The target is a secondary thiamine-phosphate synthase enzyme from Chloroflexota.

Target sequence: MDWLKDTLTFETRGKGMYLITKNIQELLTEWKVQEGQCTLFVPHTSASLALSECYDPDARADVEQFFERIAPENQSWHKHTLEGGDDSPSHMRAVISHNSLTIPIDQRKLSLGTWQGVYLFEHRQSPMLRKVLVRCLKVT

Starting minibinder sequence: ERTYYALRFRRESPDDTSRDALIREARKELAPMLGESVSRTSPGELVAGDRRFVLVYPYALSDGTTDVNFREVPKDQ

A model of the two together, with the target as the first chain:
Amino acid sequence: MDWLKDTLTFETRGKGMYLITKNIQELLTEWKVQEGQCTLFVPHTSASLALSECYDPDARADVEQFFERIAPENQSWHKHTLEGGDDSPSHMRAVISHNSLTIPIDQRKLSLGTWQGVYLFEHRQSPMLRKVLVRCLKVT
Amino acid sequence: ERTYYALRFRRESPDDTSRDALIREARKELAPMLGESVSRTSPGELVAGDRRFVLVYPYALSDGTTDVNFREVPKDQ
Repeated sequence: MDWLKDTLTFETRGKGMYLITKNIQELLTEWKVQEGQCTLFVPHTSASLALSECYDPDARADVEQFFERIAPENQSWHKHTLEGGDDSPSHMRAVISHNSLTIPIDQRKLSLGTWQGVYLFEHRQSPMLRKVLVRCLKVT
Repeated sequence: ERTYYALRFRRESPDDTSRDALIREARKELAPMLGESVSRTSPGELVAGDRRFVLVYPYALSDGTTDVNFREVPKDQ
């Protein structure tokens, strides 16, 4: 078994879900991983990860709108306001979503459902640099 | 370590899913991120100043929703 590591850095432009399945798969292909386990970790307080549908654009839009509704900007109870109106909600959105995912690898691919994608979930409006730590246990 | 430029945009012509059309739209999105004009040097490569980028893979949906990632190539490669 081998322990494989890399860091992927993404420049994002505004809030939303950014499909990164292919970026991860590219790395597994270069590492020649046939069977194993892939762990992703986002070391940021204002970005996160999601596994969600990648086929119907309305599905992605509904998830993004859901987060706008459950963690809205500029609420009267927000005390953390000096970093911009989207900063406190970005922390809340990151807290209630995933900072890590572990996905099996079978037959050289992430064992995702047919329409399941891996997303980097950006919660800030300004352009950001976001790291995704990749840790792979390669069985074969 | 790898650096990607993650682009999300909606194509003006959703029916045109050709690689040329996707890359043309992606160049328009990428130029403001880089602060440079962006030219295409091959079917899967872009250049902005002395920086080079390779297309990872476009993901284009029927309503024009598109995700595109470019990987920046180090200068000594």

Every structure and every effect reported here comes from computational prediction, not measurement.

The first design makes the mutation V56→N in strand 4 of the starting binder, which is the current lead. The valine rests against target N23. The predicted call is weakened binding relative to the current lead. The variant cannot be placed reliably on the target, so its contacts are unknown. Asparagine is more polar than valine and less suited to a strand, and either property could matter. V56 stays.

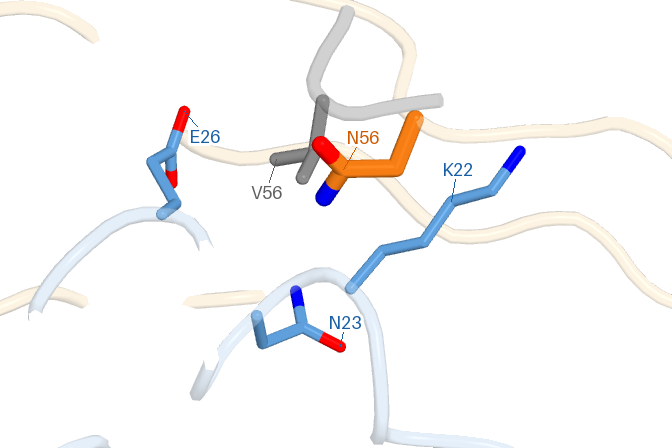
Binder V56→N near target K22, N23 and E26, with the old side chain in gray, the new one in orange and target residues in blue. In every panel, a dashed line is a polar contact in that particular model; the text counts only contacts that most of the models share.

The next design puts Y4→D in binder strand 1. The tyrosine lies against target L8, F10 and N23 and hydrogen-bonds to E26, while its backbone pairs with target T9 and E11. What Y4→D produces is weaker predicted binding. Again no dependable bound arrangement emerges. A short, charged side chain probably covers the nonpolar patch poorly and may be repelled by target E26. The mutation is dropped.

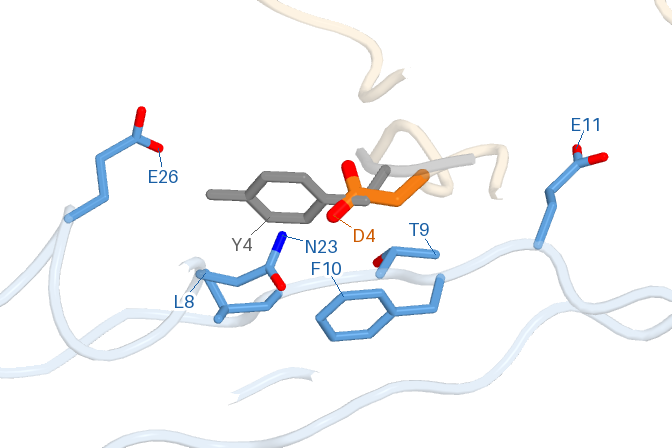
Binder Y4→D, overlaid on the earlier design's pose, with target L8, T9, F10, E11, N23 and E26.

L61→A changes a strand 4 leucine that touches target Y55 and P57. Predicted binding under this mutation is roughly preserved. The alanine still reaches target P57. Binder Y59 loses contact with target L19 and C54, and its hydrogen bond moves from the backbone of C54 to that of Y55. This part of the interface seems able to rearrange at little cost. The current lead keeps L61.

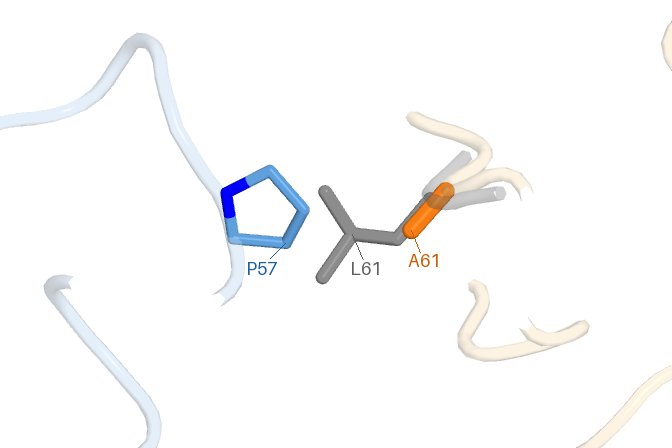
Binder L61→A beside target P57, with the old binder overlaid on the new pose.

Y4→T and Y59→R come together. Binder Y4 covers target L8, F10 and N23, while binder Y59, in strand 4, touches target L19 and C54 and hydrogen-bonds to the C54 backbone. The pair severely compromises predicted affinity. With no trustworthy placement of the variant, there are no new contacts to read. Losing aromatic surface on separate strands is a plausible cause, though the blame cannot be divided. Neither mutation is kept.

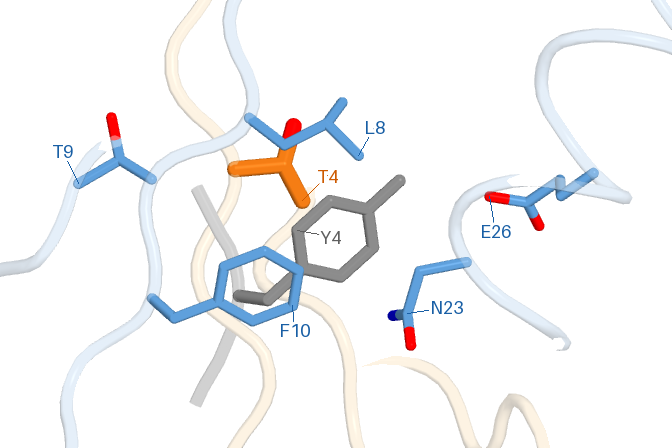
Binder Y4→T, overlaid on the earlier design's pose, with target L8, T9, F10, N23 and E26.

E29→M alters a glutamate in binder helix 1 that has no consistent contact with the target. Carrying it, the binder is expected to attach with about equal firmness. The methionine finds no lasting partner either, which probably explains the tolerance, although binder N69 stops resting against target N23. The current lead is unchanged.

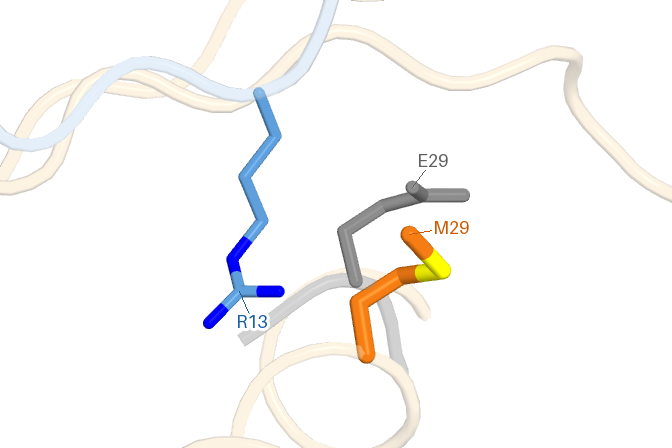
Binder E29→M with target R13.

In the same helix, P32→G replaces a proline that also lacks a regular target partner. The computed call is essentially unchanged binding relative to the current lead. The glycine only grazes target R13, and binder M33 loses its contact with target E11. This stretch of helix appears to contribute little, and P32 stays.

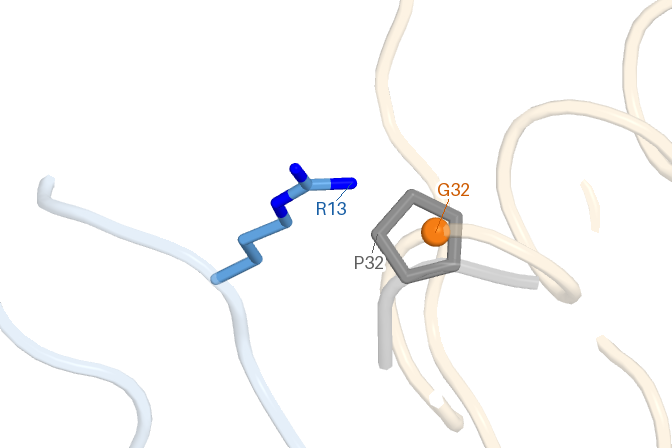
Binder P32→G with target R13.

The next design combines T3→R in strand 1 with S42→G in strand 2. Binder T3 just brushes target T9, and S42 makes no sustained contact. What the pair produces is tighter predicted binding. The arginine forms a salt bridge with target E11 and lies against L129, while the glycine stays out of the interface. A long, positive side chain suits an acid with a nonpolar neighbor, so R3 is the likelier contributor, but it is not tested alone. Both mutations enter the current lead.

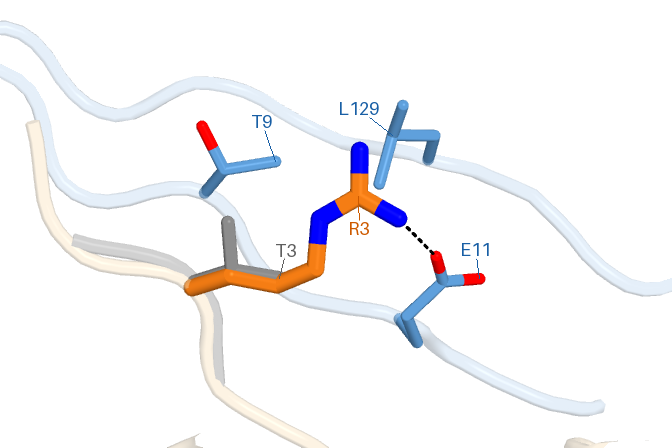
Binder T3→R with target T9, E11 and L129.

L61→Y returns to the strand 4 leucine, which in the current lead touches target P57. Modelled binding under this mutation is improved. The tyrosine also sits on P57, while binder Y59 stops leaning on target C54 and binder D63 comes near the like-charged target D58. Those shifts do not explain a gain. Aromatic rings often stack well on proline, so tyrosine may offer something that neither leucine nor alanine does. Y61 is carried forward.

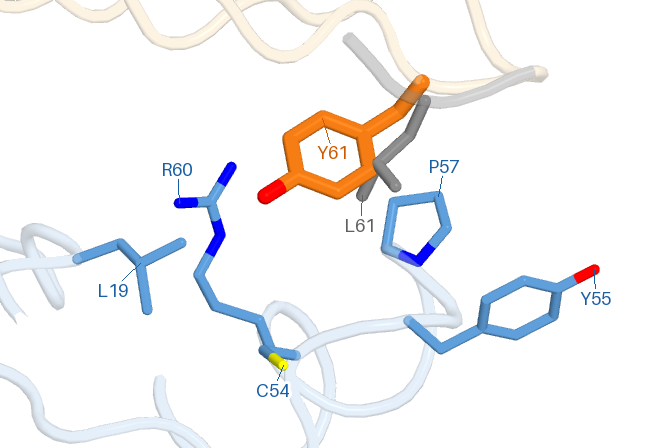
Binder L61→Y with target L19, C54, Y55, P57 and R60.

Y57→F removes the hydroxyl from a strand 4 tyrosine that touches target L19 and K22 and hydrogen-bonds to the L19 backbone. The mutation boosts predicted affinity. The ring stays against target K22, but the L19 contacts go. So do a hydrogen bond from binder E1 to target T9 and a salt bridge from binder R71 to target E26. The contacts do not account for the improvement, though phenylalanine may be easier to bury away from water. This design becomes the current lead.

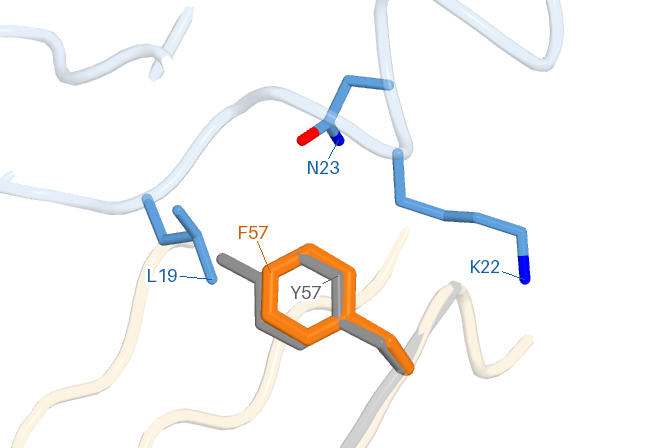
Binder Y57→F with target L19, K22 and N23.

R8→Y is paired with F57→M. Binder R8, in strand 1, touches target Y18 and forms a salt bridge with E64, but also sits near the positive target R60. Binder F57 lies on target K22. Carrying both mutations, the binder is predicted to attach less firmly. The new tyrosine spreads over target G16, M17, Y18, R60 and E64, hydrogen-bonding to R60 and E64. The methionine still meets target K22, and binder N69 gains a hydrogen bond to the target L19 backbone. Losing the ring at position 57 may outweigh these additions, but this design cannot separate the effects. It is set aside.

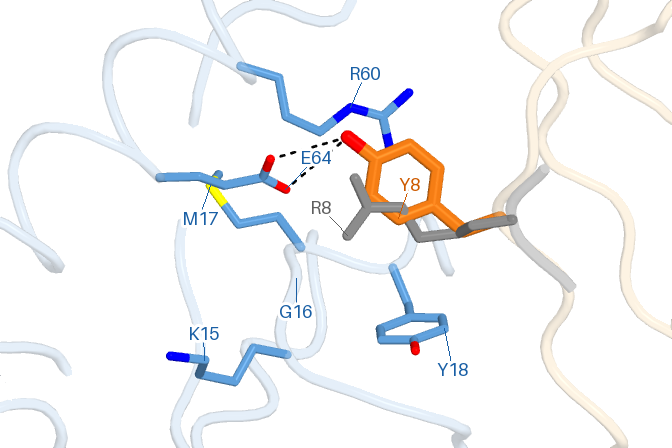
Binder R8→Y with target K15, G16, M17, Y18, R60 and E64.

Y5→V in strand 1 comes with E29→Y and M33→N in helix 1. Binder Y5 touches target E11, binder E29 skims target R13, and binder M33 contacts both. The predicted call is about the same binding as the current lead. The valine still touches target E11, the new tyrosine makes a backbone hydrogen bond to target R13, and the asparagine has no stable contact. The salt bridge to target E11 passes from binder R3 to binder R51, while binder E72 brings a like charge close. Gains and losses may cancel, and none of these mutations is retained.

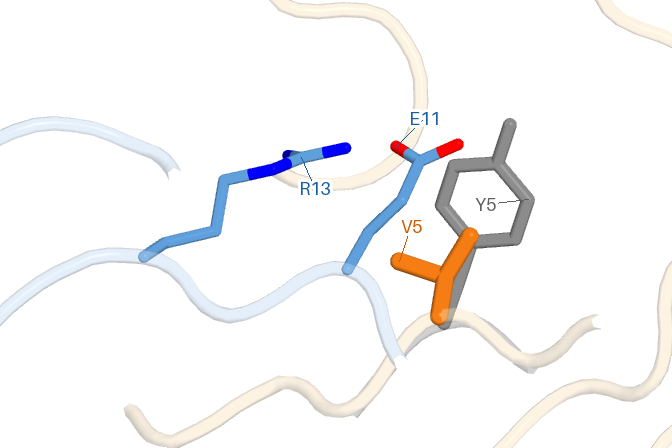
Binder Y5→V with target E11 and R13.

R8→Y is now joined by R24→A. Binder R8 sits by target Y18, R60 and E64 as before, and R24, in binder helix 1, has no regular target contact. What this combination produces is essentially unaltered predicted binding. The tyrosine again covers target G16 through Y18, R60 and E64, but hydrogen-bonds only to E64. Binder F57 picks up target L19, and binder T65 picks up target P57. The wider coverage may only repay the lost salt bridge, or R24→A may hide a benefit. The current lead stands.

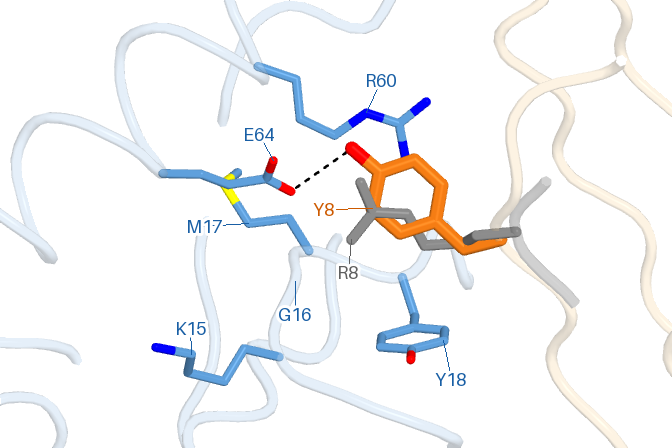
Binder R8→Y among target K15, G16, M17, Y18, R60 and E64.

Another design groups R8→Y with R51→K and P58→A. Binder R8 has the same target neighbors, while R51 and P58, both in binder strand 4, have no persistent ones. Computed binding under these mutations is improved. The tyrosine covers the same patch and hydrogen-bonds to both target R60 and E64, and the new lysine and alanine stay out of contact. Binder R3 settles against target L129, binder F57 reaches target L19, and binder E29 forms a salt bridge with target R13.

Tyrosine removes the like-charge pairing with target R60, but it does so in the earlier R8→Y designs too, without a net gain. The companions therefore probably matter, perhaps because replacing proline lets strand 4 adopt a more regular shape. All three mutations pass into the current lead.

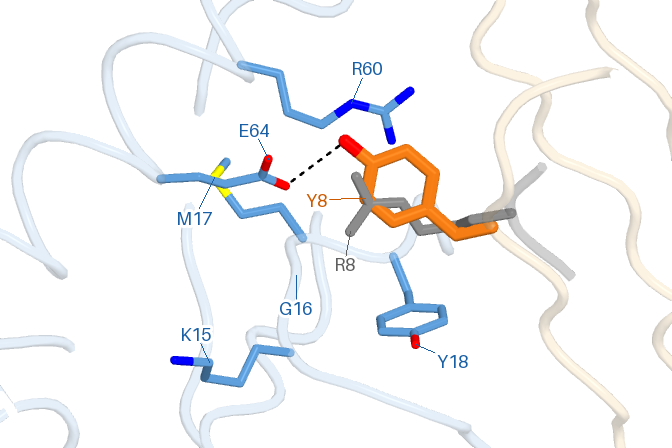
Binder R8→Y beside target K15, G16, M17, Y18, R60 and E64.

R3→M and Y4→S change adjacent strand 1 residues. Binder R3 pairs with target E11 and touches L129, and binder Y4 covers target L8, F10 and N23. Together the mutations greatly compromise predicted affinity. The methionine touches target T9, E11 and L129 without a salt bridge. The serine keeps the backbone pairing and target F10, but not L8 or N23. Binder A6 loses its backbone bond to target E11, and binder Y8 leaves target G16 and M17. New contacts from binder V56 and R71 to target E26, and from binder Y61 to target R60, do not compensate. The result fits the idea that the Y4 ring seats strand 1, although R3→M may share the cost. Both are dropped.

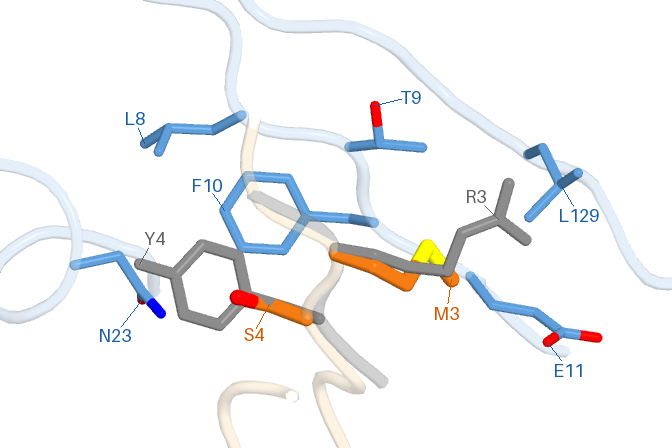
Binder Y4→S and R3→M with target L8, T9, F10, E11, N23 and L129.

Y5→R changes the strand 1 tyrosine that rests on target E11. Carrying it, the binder is expected to attach less firmly. The arginine keeps that contact and adds a salt bridge to E11, so the contacts alone do not explain the loss. Binder R3 already pairs with this acid, and another positive charge nearby may add repulsion that neutral tyrosine or valine avoids. Y5 stays.

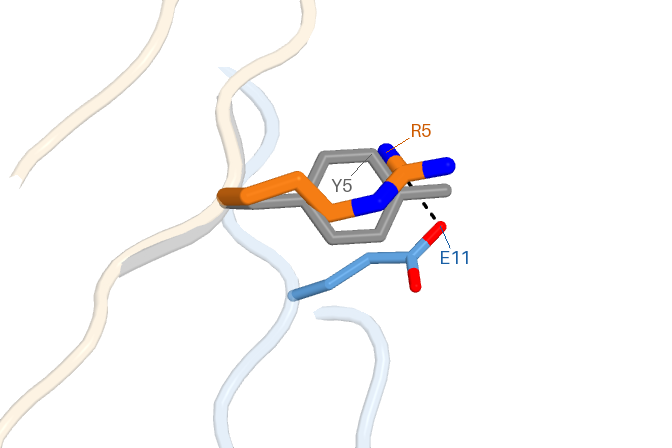
Binder Y5→R with target E11.

R3→Q and Y8→H in strand 1 are combined with D67→Q in strand 5. Binder R3 and D67 form salt bridges with target E11 and R60 respectively, and binder Y8 spans target G16 through Y18, R60 and E64. The modelled call is weakened binding relative to the current lead. Binder Q3 touches only target T9, binder H8 touches only target Y18, and binder Q67 hydrogen-bonds to the backbone of target M17 and L19. Binder Y61 and T65 gain contacts with target R60. These probably fail to replace the charge pairs and the larger ring, though no single mutation can be blamed. None is kept.

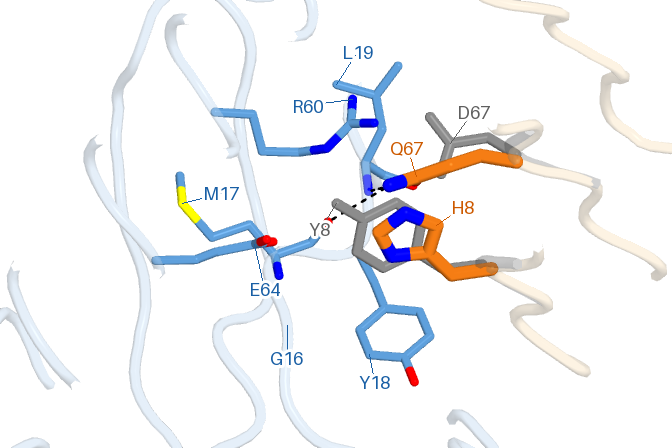
Binder Y8→H and D67→Q with target G16, M17, Y18, L19, R60 and E64.

The best design overall carries T3→R, R8→Y, S42→G, R51→K, Y57→F, P58→A and L61→Y. Its predicted binding is far better than that of the starting binder, and its interface is modelled with confidence.

Final sequence: ERRYYALYFRRESPDDTSRDALIREARKELAPMLGESVSRTGPGELVAGDKRFVLVFAYAYSDGTTDVNFREVPKDQ

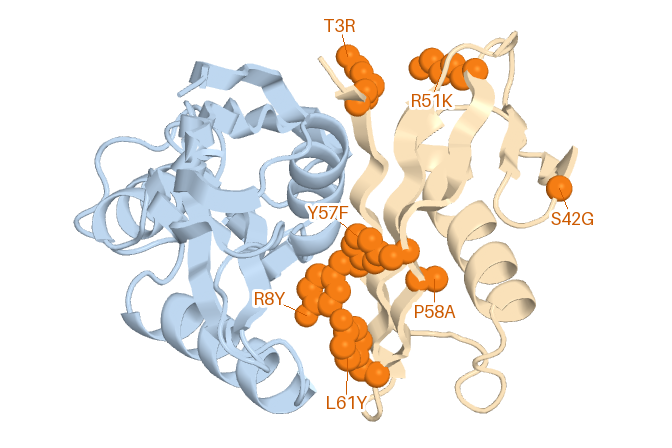
The whole final complex, with the target in pale blue, the binder in pale orange and the side chains that differ from the start as orange spheres.

For this target, the predictions favor a binder whose first strand pairs backbone to backbone with target T7, T9 and E11. On that strand they favor tyrosine at position 4 to cover target L8 and F10, and arginine at position 3 to reach target E11 and L129. Tyrosine at binder position 8 fits between target Y18, R60 and E64, although the gains at positions 3 and 8 appear only alongside other mutations. On strand 4, single mutations support valine at 56, phenylalanine at 57 against target L19 and K22, and tyrosine at 61 against target P57. The best design also keeps salt bridges from binder R2 to target D6 and E30, and from binder D67 to target R60, though their individual worth is untested. Binder helix positions 29, 32 and 33 tolerate the substitutions tried.

The predictions disfavor a small polar or acidic residue at binder position 4, asparagine at 56 and an added arginine at 5. Less certainly, since these changes come only in combinations, they disfavor losing the rings at 57 and 59 or the charges at 3 and 67. Overall they favor aromatic cover of the target's nonpolar patches together with well-placed charges, and an extra salt bridge or hydrogen bond does not by itself promise tighter predicted binding.